The site on this DUF1398 family protein from Enterococcus posed a problem of mixed chemistry. Its helices and adjoining loop set charged and amide side chains beside aliphatic ones, so a binder had to cover nonpolar surface while compensating polar groups for the water they lost.

Target sequence: MSLNYKAIEQVVNEETDTGGFPQLIRAFKALNVNKYEYFVAEGLYRYHDAHSFVDMKMNGVPKIVEKETSFNGITEAVKQAQAGVINFEQFCELAGKSGISYWVSDLETMTIAYCDLFGTIILTEPIPEAENN

Starting antibody Fv: VH: EVQLQESGPSLVKPSQTLSLTCSVTGDSITNYAWSWIRKFPGNKLEYMGYINYKGKTYYHPSLKSRISITRDTSKNQHYLQLSSVTTEDTATYYCANIYDGYWGEGTLVTVSA VL: DIVLTQSPATLSVTPGDSVSLSCRASQSVEGLLHWYQQKSHESPRLLIKYASELMSGIPSRFSGSGSGTDFTLSINSVETEDFGMYFCQQSFDVPFTFGGGTKLEIK

Here is the predicted structure of the unmutated complex.
Amino acid sequence: MSLNYKAIEQVVNEETDTGGFPQLIRAFKALNVNKYEYFVAEGLYRYHDAHSFVDMKMNGVPKIVEKETSFNGITEAVKQAQAGVINFEQFCELAGKSGISYWVSDLETMTIAYCDLFGTIILTEPIPEAENN
Amino acid sequence: EVQLQESGPSLVKPSQTLSLTCSVTGDSITNYAWSWIRKFPGNKLEYMGYINYKGKTYYHPSLKSRISITRDTSKNQHYLQLSSVTTEDTATYYCANIYDGYWGEGTLVTVSA
Amino acid sequence: DIVLTQSPATLSVTPGDSVSLSCRASQSVEGLLHWYQQKSHESPRLLIKYASELMSGIPSRFSGSGSGTDFTLSINSVETEDFGMYFCQQSFDVPFTFGGGTKLEIK
């Protein structure tokens, strides 16, 4: 079965927040999405099933990705985004300044991996359970 | 560029409410979280609280019963209210976005009879 | 709350001296410790982010080190413009907190 672009788009457009939310994750799983990525330089989402993918621009805003990585930079950005101190565009800018090229939300392991330009994992975080947030 | 300016009374009587305004230019306040920080006459800095981009607030536990941070997005302003002030609340008050290093110039508020 | 303890409270030096300022956290803040300078009648100025990352436009005589609970700000060959207050600040956990400050003054 191929991915349903319009159904994925509708799920994302019905959410007021971006990325990482447990209800959003449940809806993606119902659409056979097993992981999705966000590419910082392109401002682009990629949703995968077992065999294929679809790309979506949605609210993506391209940001510069530095080649030097900063574990402290991406760690702080994640903590501040979770605390509501920064919005998604600011998060993407800080992720890029921290050398993060993309991140992978893996819906089978329920983790988010933040990766540099070479695919090296810099930080791994769990996808939050709905009850905790 | 983002610029911040504090405004409000420089003299407040004990037991009254201290009210300050932070006016922001150069970007929408809904794109950032905004903090209030004060510096006491001994050079001690205290992080008072913040209002996030969704309008949610966090307050330092020691101030929680007396503090309110609000905003008016149509005016691009956020506000500090501190009730039941005493002379120990005399300080220079700053609004800030500490992540990007944007600080206002600060405004001295003296609490005195 | 994470308490940041700065020492010494006051440091009296002659221009040209090299100095170190200490900040100790009551629990680990990992590398999320920052240093500010505040001169008289000015707003705080961010010098160093993430313990050791010098901000753009800050002179190279400033440096920072440490992780976890013990952090140091160093000034190699103090200049007259460096006198003032220095604060550490942690962004590891809310509420964000500041140290009590170190006053760097002319001897």

Residues are numbered sequentially along each chain, and antibody residues are marked VH or VL. Every structure and binding outcome described here was computed rather than measured. Each trial modified the working design, the best found up to that point, and was compared with it.

## Trial 1: Two VH tyrosines

VH Y53V/Y99F shrank a CDR-H2 side chain and removed a CDR-H3 hydroxyl. The starting design could not be placed reliably on the target, so neither tyrosine had assignable contacts. Predicted binding after the replacements was weaker, and the placement stayed uncertain.

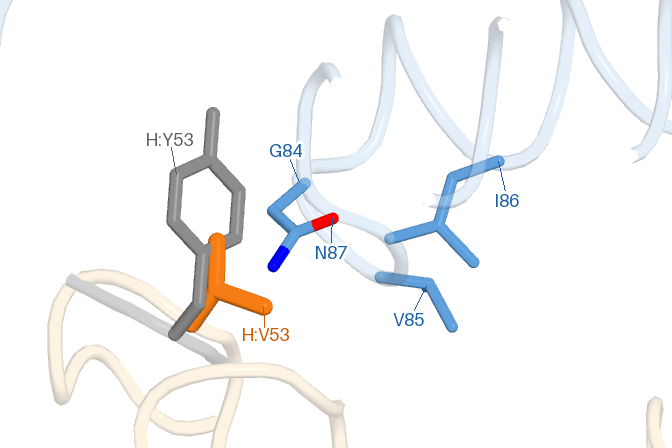
VH Y53V near target Gly84 to Asn87, with the old side chain gray, the new one orange and target residues blue. Throughout, dashed lines are the polar contacts of just the one model drawn; some don't hold up in repeat predictions, and the text doesn't count them.

## Trial 2: VH Ala33 and VL His34

VH A33W and VL H34N enlarged an alanine and exchanged an imidazole for an amide, at positions without known partners. The predicted effect was weaker binding. No dependable complex emerged to explain it.

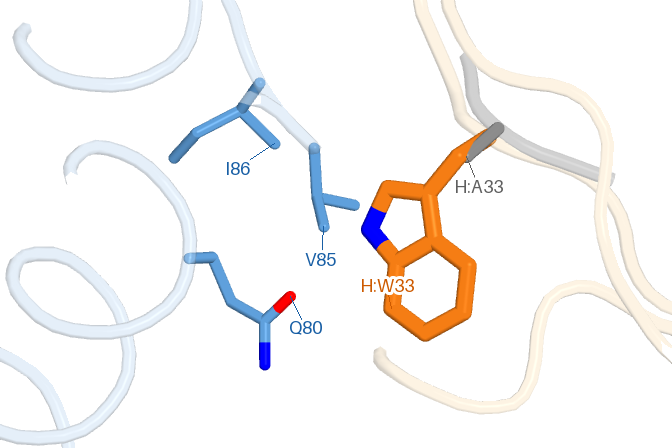
VH A33W near target Gln80, Val85 and Ile86, with the old binder overlaid on the new pose.

## Trial 3: VL Gly31 and Tyr50

VL G31L/Y50A added bulk to CDR-L1 and removed it from CDR-L2, where contacts were likewise undefined. The variant was predicted to reduce binding, and its position on the target remained unresolved.

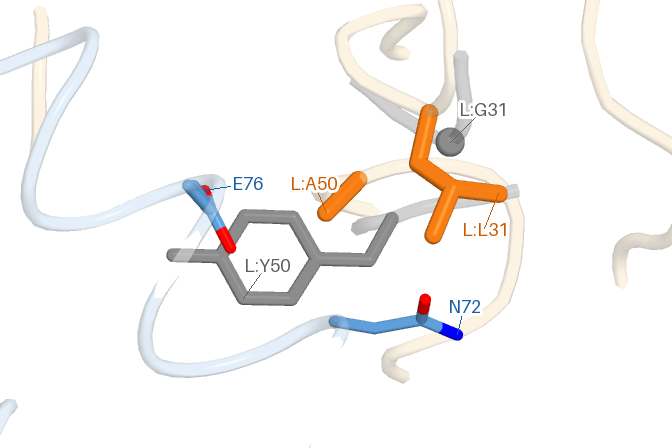
VL G31L/Y50A with target Asn72 and Glu76, the old binder overlaid on the new pose.

## Trial 4: VH Tyr53 and VL Glu30

VH Y53H and VL E30Y replaced a phenol with an imidazole and a carboxylate with a phenol. Computed binding afterward was weaker. Contacts could not be trusted before or after the change.

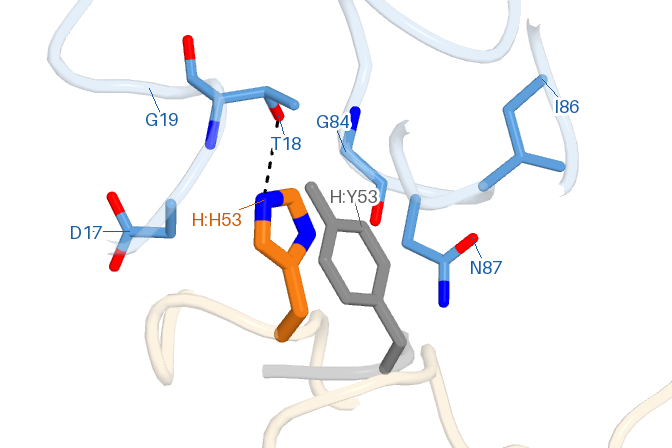
VH Y53H near target Asp17 to Gly19, Gly84, Ile86 and Asn87.

## Trial 5: VH Asn31 and VL Leu32

VH N31L and VL L32Y made CDR-H1 less polar and put a ring into CDR-L1. The expected effect was a loss of affinity, again with no reliable geometry to interpret.

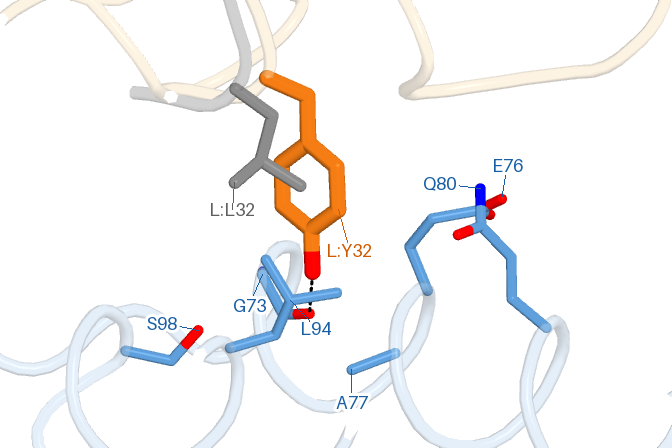
VL L32Y near target Glu76, Gln80 and Leu94, with the old binder overlaid on the new pose.

## Trial 6: VL Gly31 and His34

VL G31D/H34P introduced a charge and a backbone constraint into CDR-L1. The variant reduced modelled binding, for reasons the uncertain complex could not reveal. The starting sequence remained the working design.

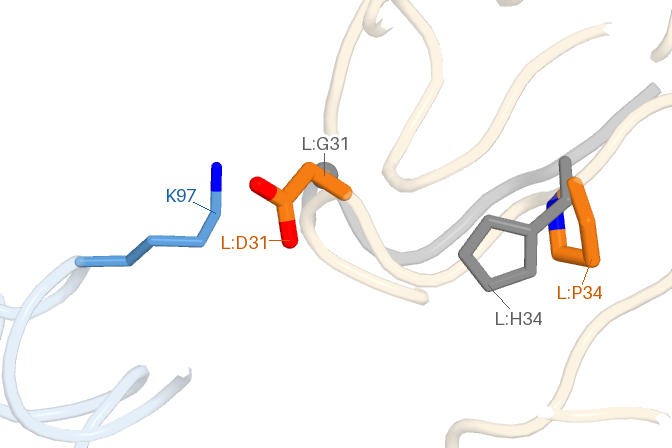
VL G31D/H34P with target Lys97, the old binder overlaid on the new pose.

## Trial 7: VH Tyr58 and VL Tyr50

VH Y58E and VL Y50L removed rings with no established partners from CDR-H2 and CDR-L2. Predicted binding afterward was far stronger, and both replacements were carried forward.

The Fv now took a well-defined position. VL Leu50 rested against target Asn72 and Glu76, whereas VH Glu58 made no lasting contact. Leucine may have fitted the helix better than the longer tyrosine while offering more surface than the alanine of trial 3, although neither replacement was tested alone.

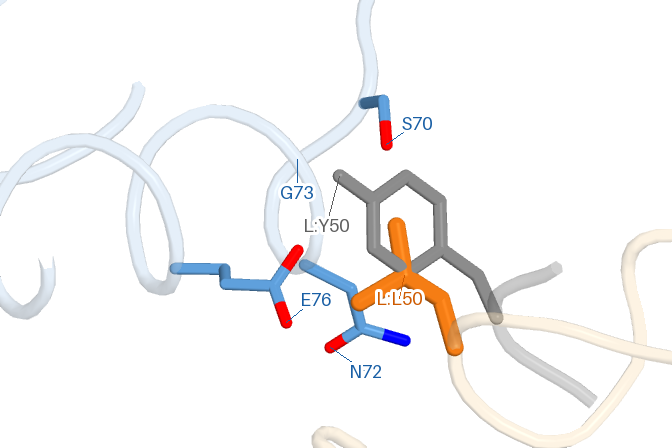
VL Y50L near target Ser70, Asn72, Gly73 and Glu76.

## Trial 8: VH Tyr99 and VL Phe92

VH Y99L and VL F92Y changed a tyrosine lying against target Ile86, Gln90 and Leu94, and a phenylalanine against target Lys79. The predicted effect was neither stronger nor weaker binding, and the pair was not adopted.

VH Leu99 retained only the Ile86 contact, while VL Tyr92 still met Lys79. Either both changes were tolerated or their effects offset each other.

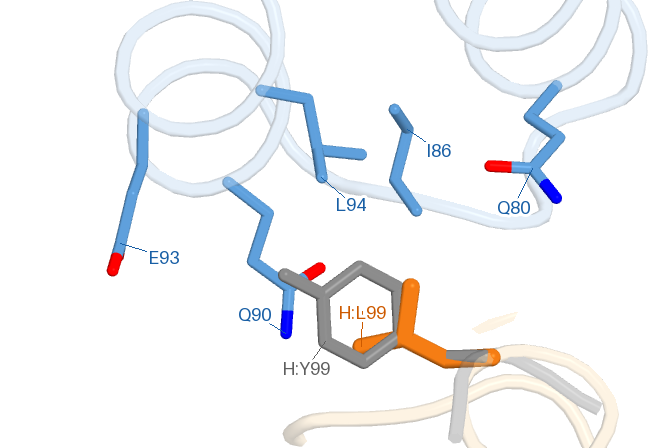
VH Y99L near target Gln80, Ile86, Gln90, Glu93 and Leu94.

## Trial 9: VH Tyr99 and VL Ser91

VH Y99F and VL S91Y altered the same tyrosine and a serine hydrogen-bonded to target Glu76. The variant was predicted to reduce binding.

The Fv shifted, and VL Tyr91 bonded through its backbone to target Gln80 instead. VH Phe99 still touched target Ile86 and Leu94, but VL Leu32 left target Glu76 and Lys79, and VH Asn31 lost its bond to target Gln90. New bonds from VH Asp100 to Gln90 and VL Glu30 to target Asn72 apparently did not compensate. A ring replacing the small serine may have forced the movement.

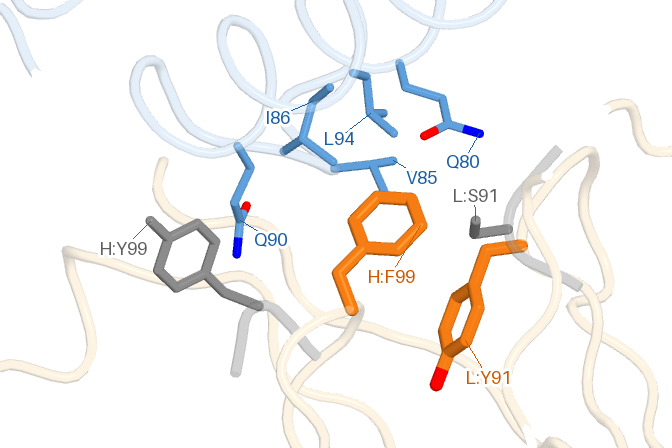
VH Y99F and VL S91Y with target Gln80, Ile86, Gln90 and Leu94, the old binder overlaid on the new pose.

## Trial 10: VH Asn52 and VL Phe96

VH N52K and VL F96W changed residues touching target Gly84 and Val85, respectively. Computed binding afterward was stronger, and both entered the working design.

VH Lys52 stayed against Gly84 and hydrogen-bonded to the backbone of target Ala83, as VH Tyr50 had previously done. VL Trp96 only grazed Val85, which VH Tyr53 now reached, while VH Tyr99 lost target Ile86. Lysine's long reach plausibly suited an exposed loop carbonyl, but the gain could not be assigned to either replacement.

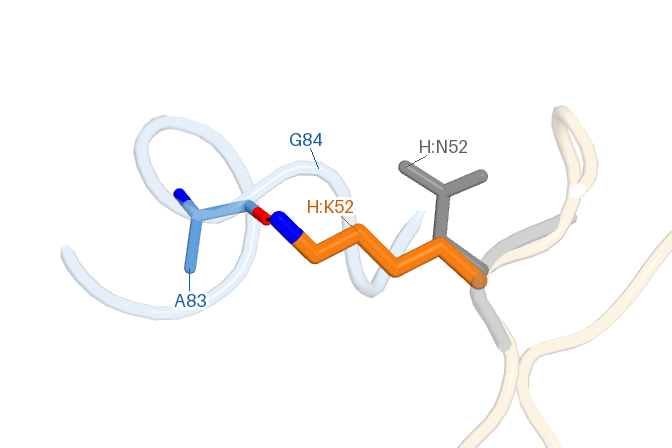
VH N52K beside target Ala83 and Gly84.

## Trial 11: VH Lys52 and VL Leu32

VH K52H and VL L32N replaced that lysine and a leucine contacting target Asn72, Glu76 and Lys79. The expected effect was far weaker binding.

The complex became uncertain. Histidine may have lacked lysine's reach, and asparagine may have matched the methylene groups of the helix side chains poorly.

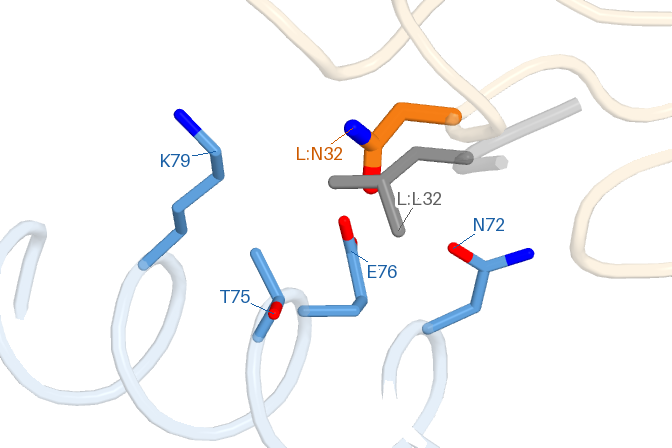
VL L32N near target Asn72, Thr75, Glu76 and Lys79.

## Trial 12: VH Tyr99 and VL Glu30

VH Y99I was paired with VL E30G. The tyrosine touched target Gln90 and Leu94 and hydrogen-bonded to Glu93, while the glutamate only brushed target Phe71 and Thr75. The variant reduced predicted binding.

VH Ile99 met target Gln80 and Val85 instead, VH Ile98 lost Val85, and VL Gly30 had no persistent partner. Giving up the tyrosine's contacts may have cost more than was recovered by a restored bond from VH Tyr50 to target Ala83, though glycine's flexibility could also have contributed.

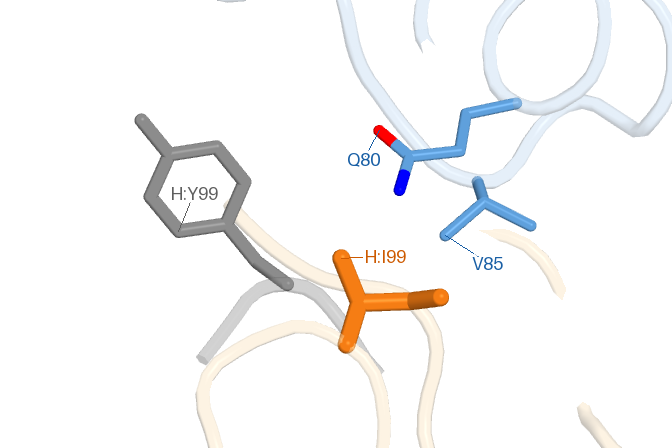
VH Y99I near target Gln80 and Val85, with the old binder overlaid on the new pose.

## Trial 13: VH Tyr53 and VL Leu32

VH Y53F and VL L32P changed the tyrosine lying along target Gly84 to Asn87 and the leucine against target Asn72, Glu76 and Lys79. Modelled binding afterward was far weaker.

No reliable placement survived. Proline could have distorted CDR-L1, but the missing tyrosine hydroxyl could not be excluded as a cause.

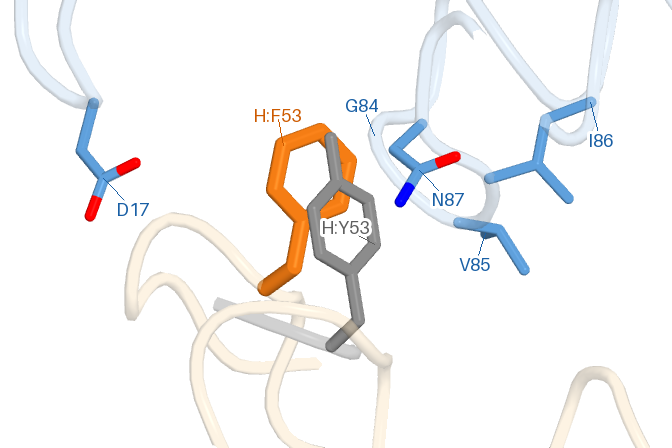
VH Y53F near target Asp17 and Gly84 to Asn87.

## Trial 14: VH Tyr53

VH Y53R alone replaced the ring covering target Gly84 to Asn87. The expected effect was a large loss of affinity.

The Fv again lacked a settled position. A flexible, charged side chain probably could not reproduce the ring's broad contact with this uncharged loop.

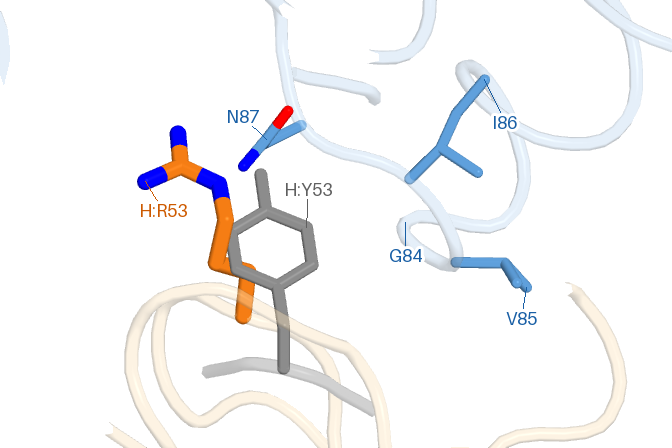
VH Y53R near target Gly84, Val85, Ile86 and Asn87.

## Trial 15: VH Ala33

VH A33M lengthened a side chain that touched target Val85. The variant was predicted to reduce binding greatly.

Methionine still met Val85, but VH Tyr53 and Ile98 lost it, and VH Asn31 lost its backbone bond to target Gln90. VH Tyr50 and Tyr99 regained target Ala83 and Ile86, respectively. The extra bulk probably crowded its neighbours away from the valine.

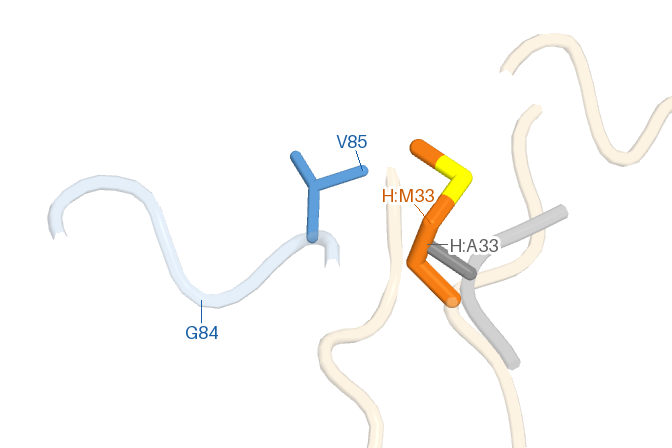
VH A33M beside target Gly84 and Val85.

## Trial 16: VH Tyr99 and VL Leu32

VH Y99H and VL L32Y changed the tyrosine at target Gln90, Glu93 and Leu94 and the leucine at target Asn72, Glu76 and Lys79. The computed effect was much weaker binding.

The new contacts could not be defined. VL Leu32 had now given way to asparagine, proline and tyrosine in poorer variants, suggesting a need for moderate aliphatic bulk, although each carried a second replacement.

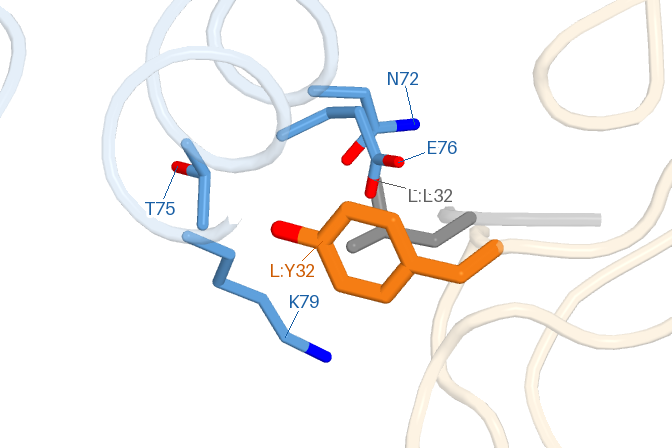
VL L32Y near target Asn72, Thr75, Glu76 and Lys79.

## Trial 17: VL Val94

VL V94Y enlarged a CDR-L3 residue with no consistent target contact. The predicted effect was stronger binding, and the replacement was kept.

The tyrosine had no consistent contact either. VH Tyr50 took over the bond to target Ala83 from VH Lys52. VH Tyr53 gained a backbone-to-backbone bond with target Gly84 while leaving Val85, and VH Tyr99 regained target Ile86 while losing its bond to Glu93. The benefit was presumably indirect, and these exchanges did not clearly explain it.

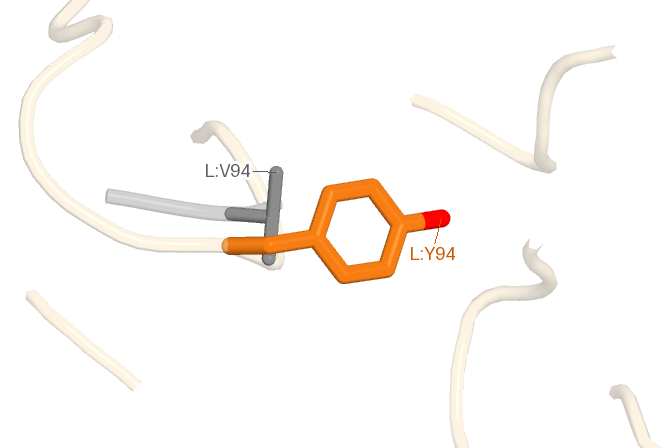
VL V94Y, with no target residue close enough to be drawn.

## What the predictions favored

The best design carried VH N52K/Y58E and VL Y50L/V94Y/F96W. It had a confidently modelled interface and was predicted to bind far better than the start.

Final sequence: VH: EVQLQESGPSLVKPSQTLSLTCSVTGDSITNYAWSWIRKFPGNKLEYMGYIKYKGKTEYHPSLKSRISITRDTSKNQHYLQLSSVTTEDTATYYCANIYDGYWGEGTLVTVSA VL: DIVLTQSPATLSVTPGDSVSLSCRASQSVEGLLHWYQQKSHESPRLLIKLASELMSGIPSRFSGSGSGTDFTLSINSVETEDFGMYFCQQSFDYPWTFGGGTKLEIK

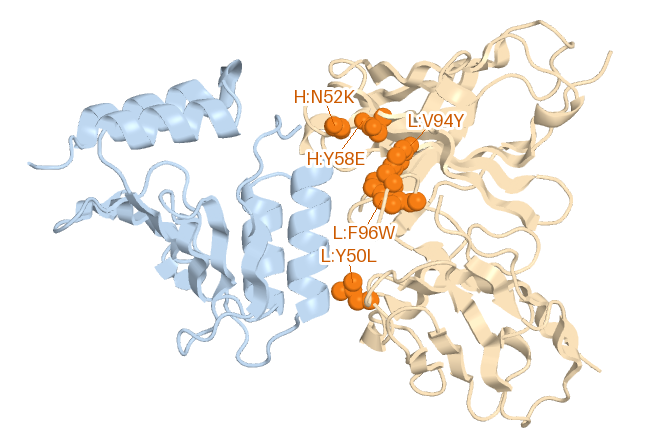
The final complex, with the target pale blue, the binder pale orange and side chains differing from the start as orange spheres.

At the target loop, the predictions favored a close nonpolar enclosure of Val85 by VH Ala33, Tyr50 and Ile98 and VL Trp96, with VH position 33 kept small. They also favored partners for the loop's backbone: VH Tyr50 bonded to Ala83, the long VH Lys52 lay beside it, and aromatic VH Tyr53 covered Gly84, Ile86 and Asn87. Nearby, the VH Asn31 backbone bonded to target Gln90, and VH Tyr99 spanned target Ile86, Gln90 and Leu94, although leucine was tolerated there in one pairing.

Along the target helix from Asn72 to Lys79, the preferred surface combined leucines at VL 32 and 50, an aromatic residue at VL 92 against Lys79, and compact hydrogen-bond donors, VL His34 and Ser91, for Glu76. Tyrosine was favored over valine at VL 94 despite lacking a direct partner.

The clearest changes to avoid were methionine's bulk at VH 33 and arginine at VH 53, each tested alone. Paired replacements argued more tentatively against enlarging VL Ser91 or giving up VL Leu32.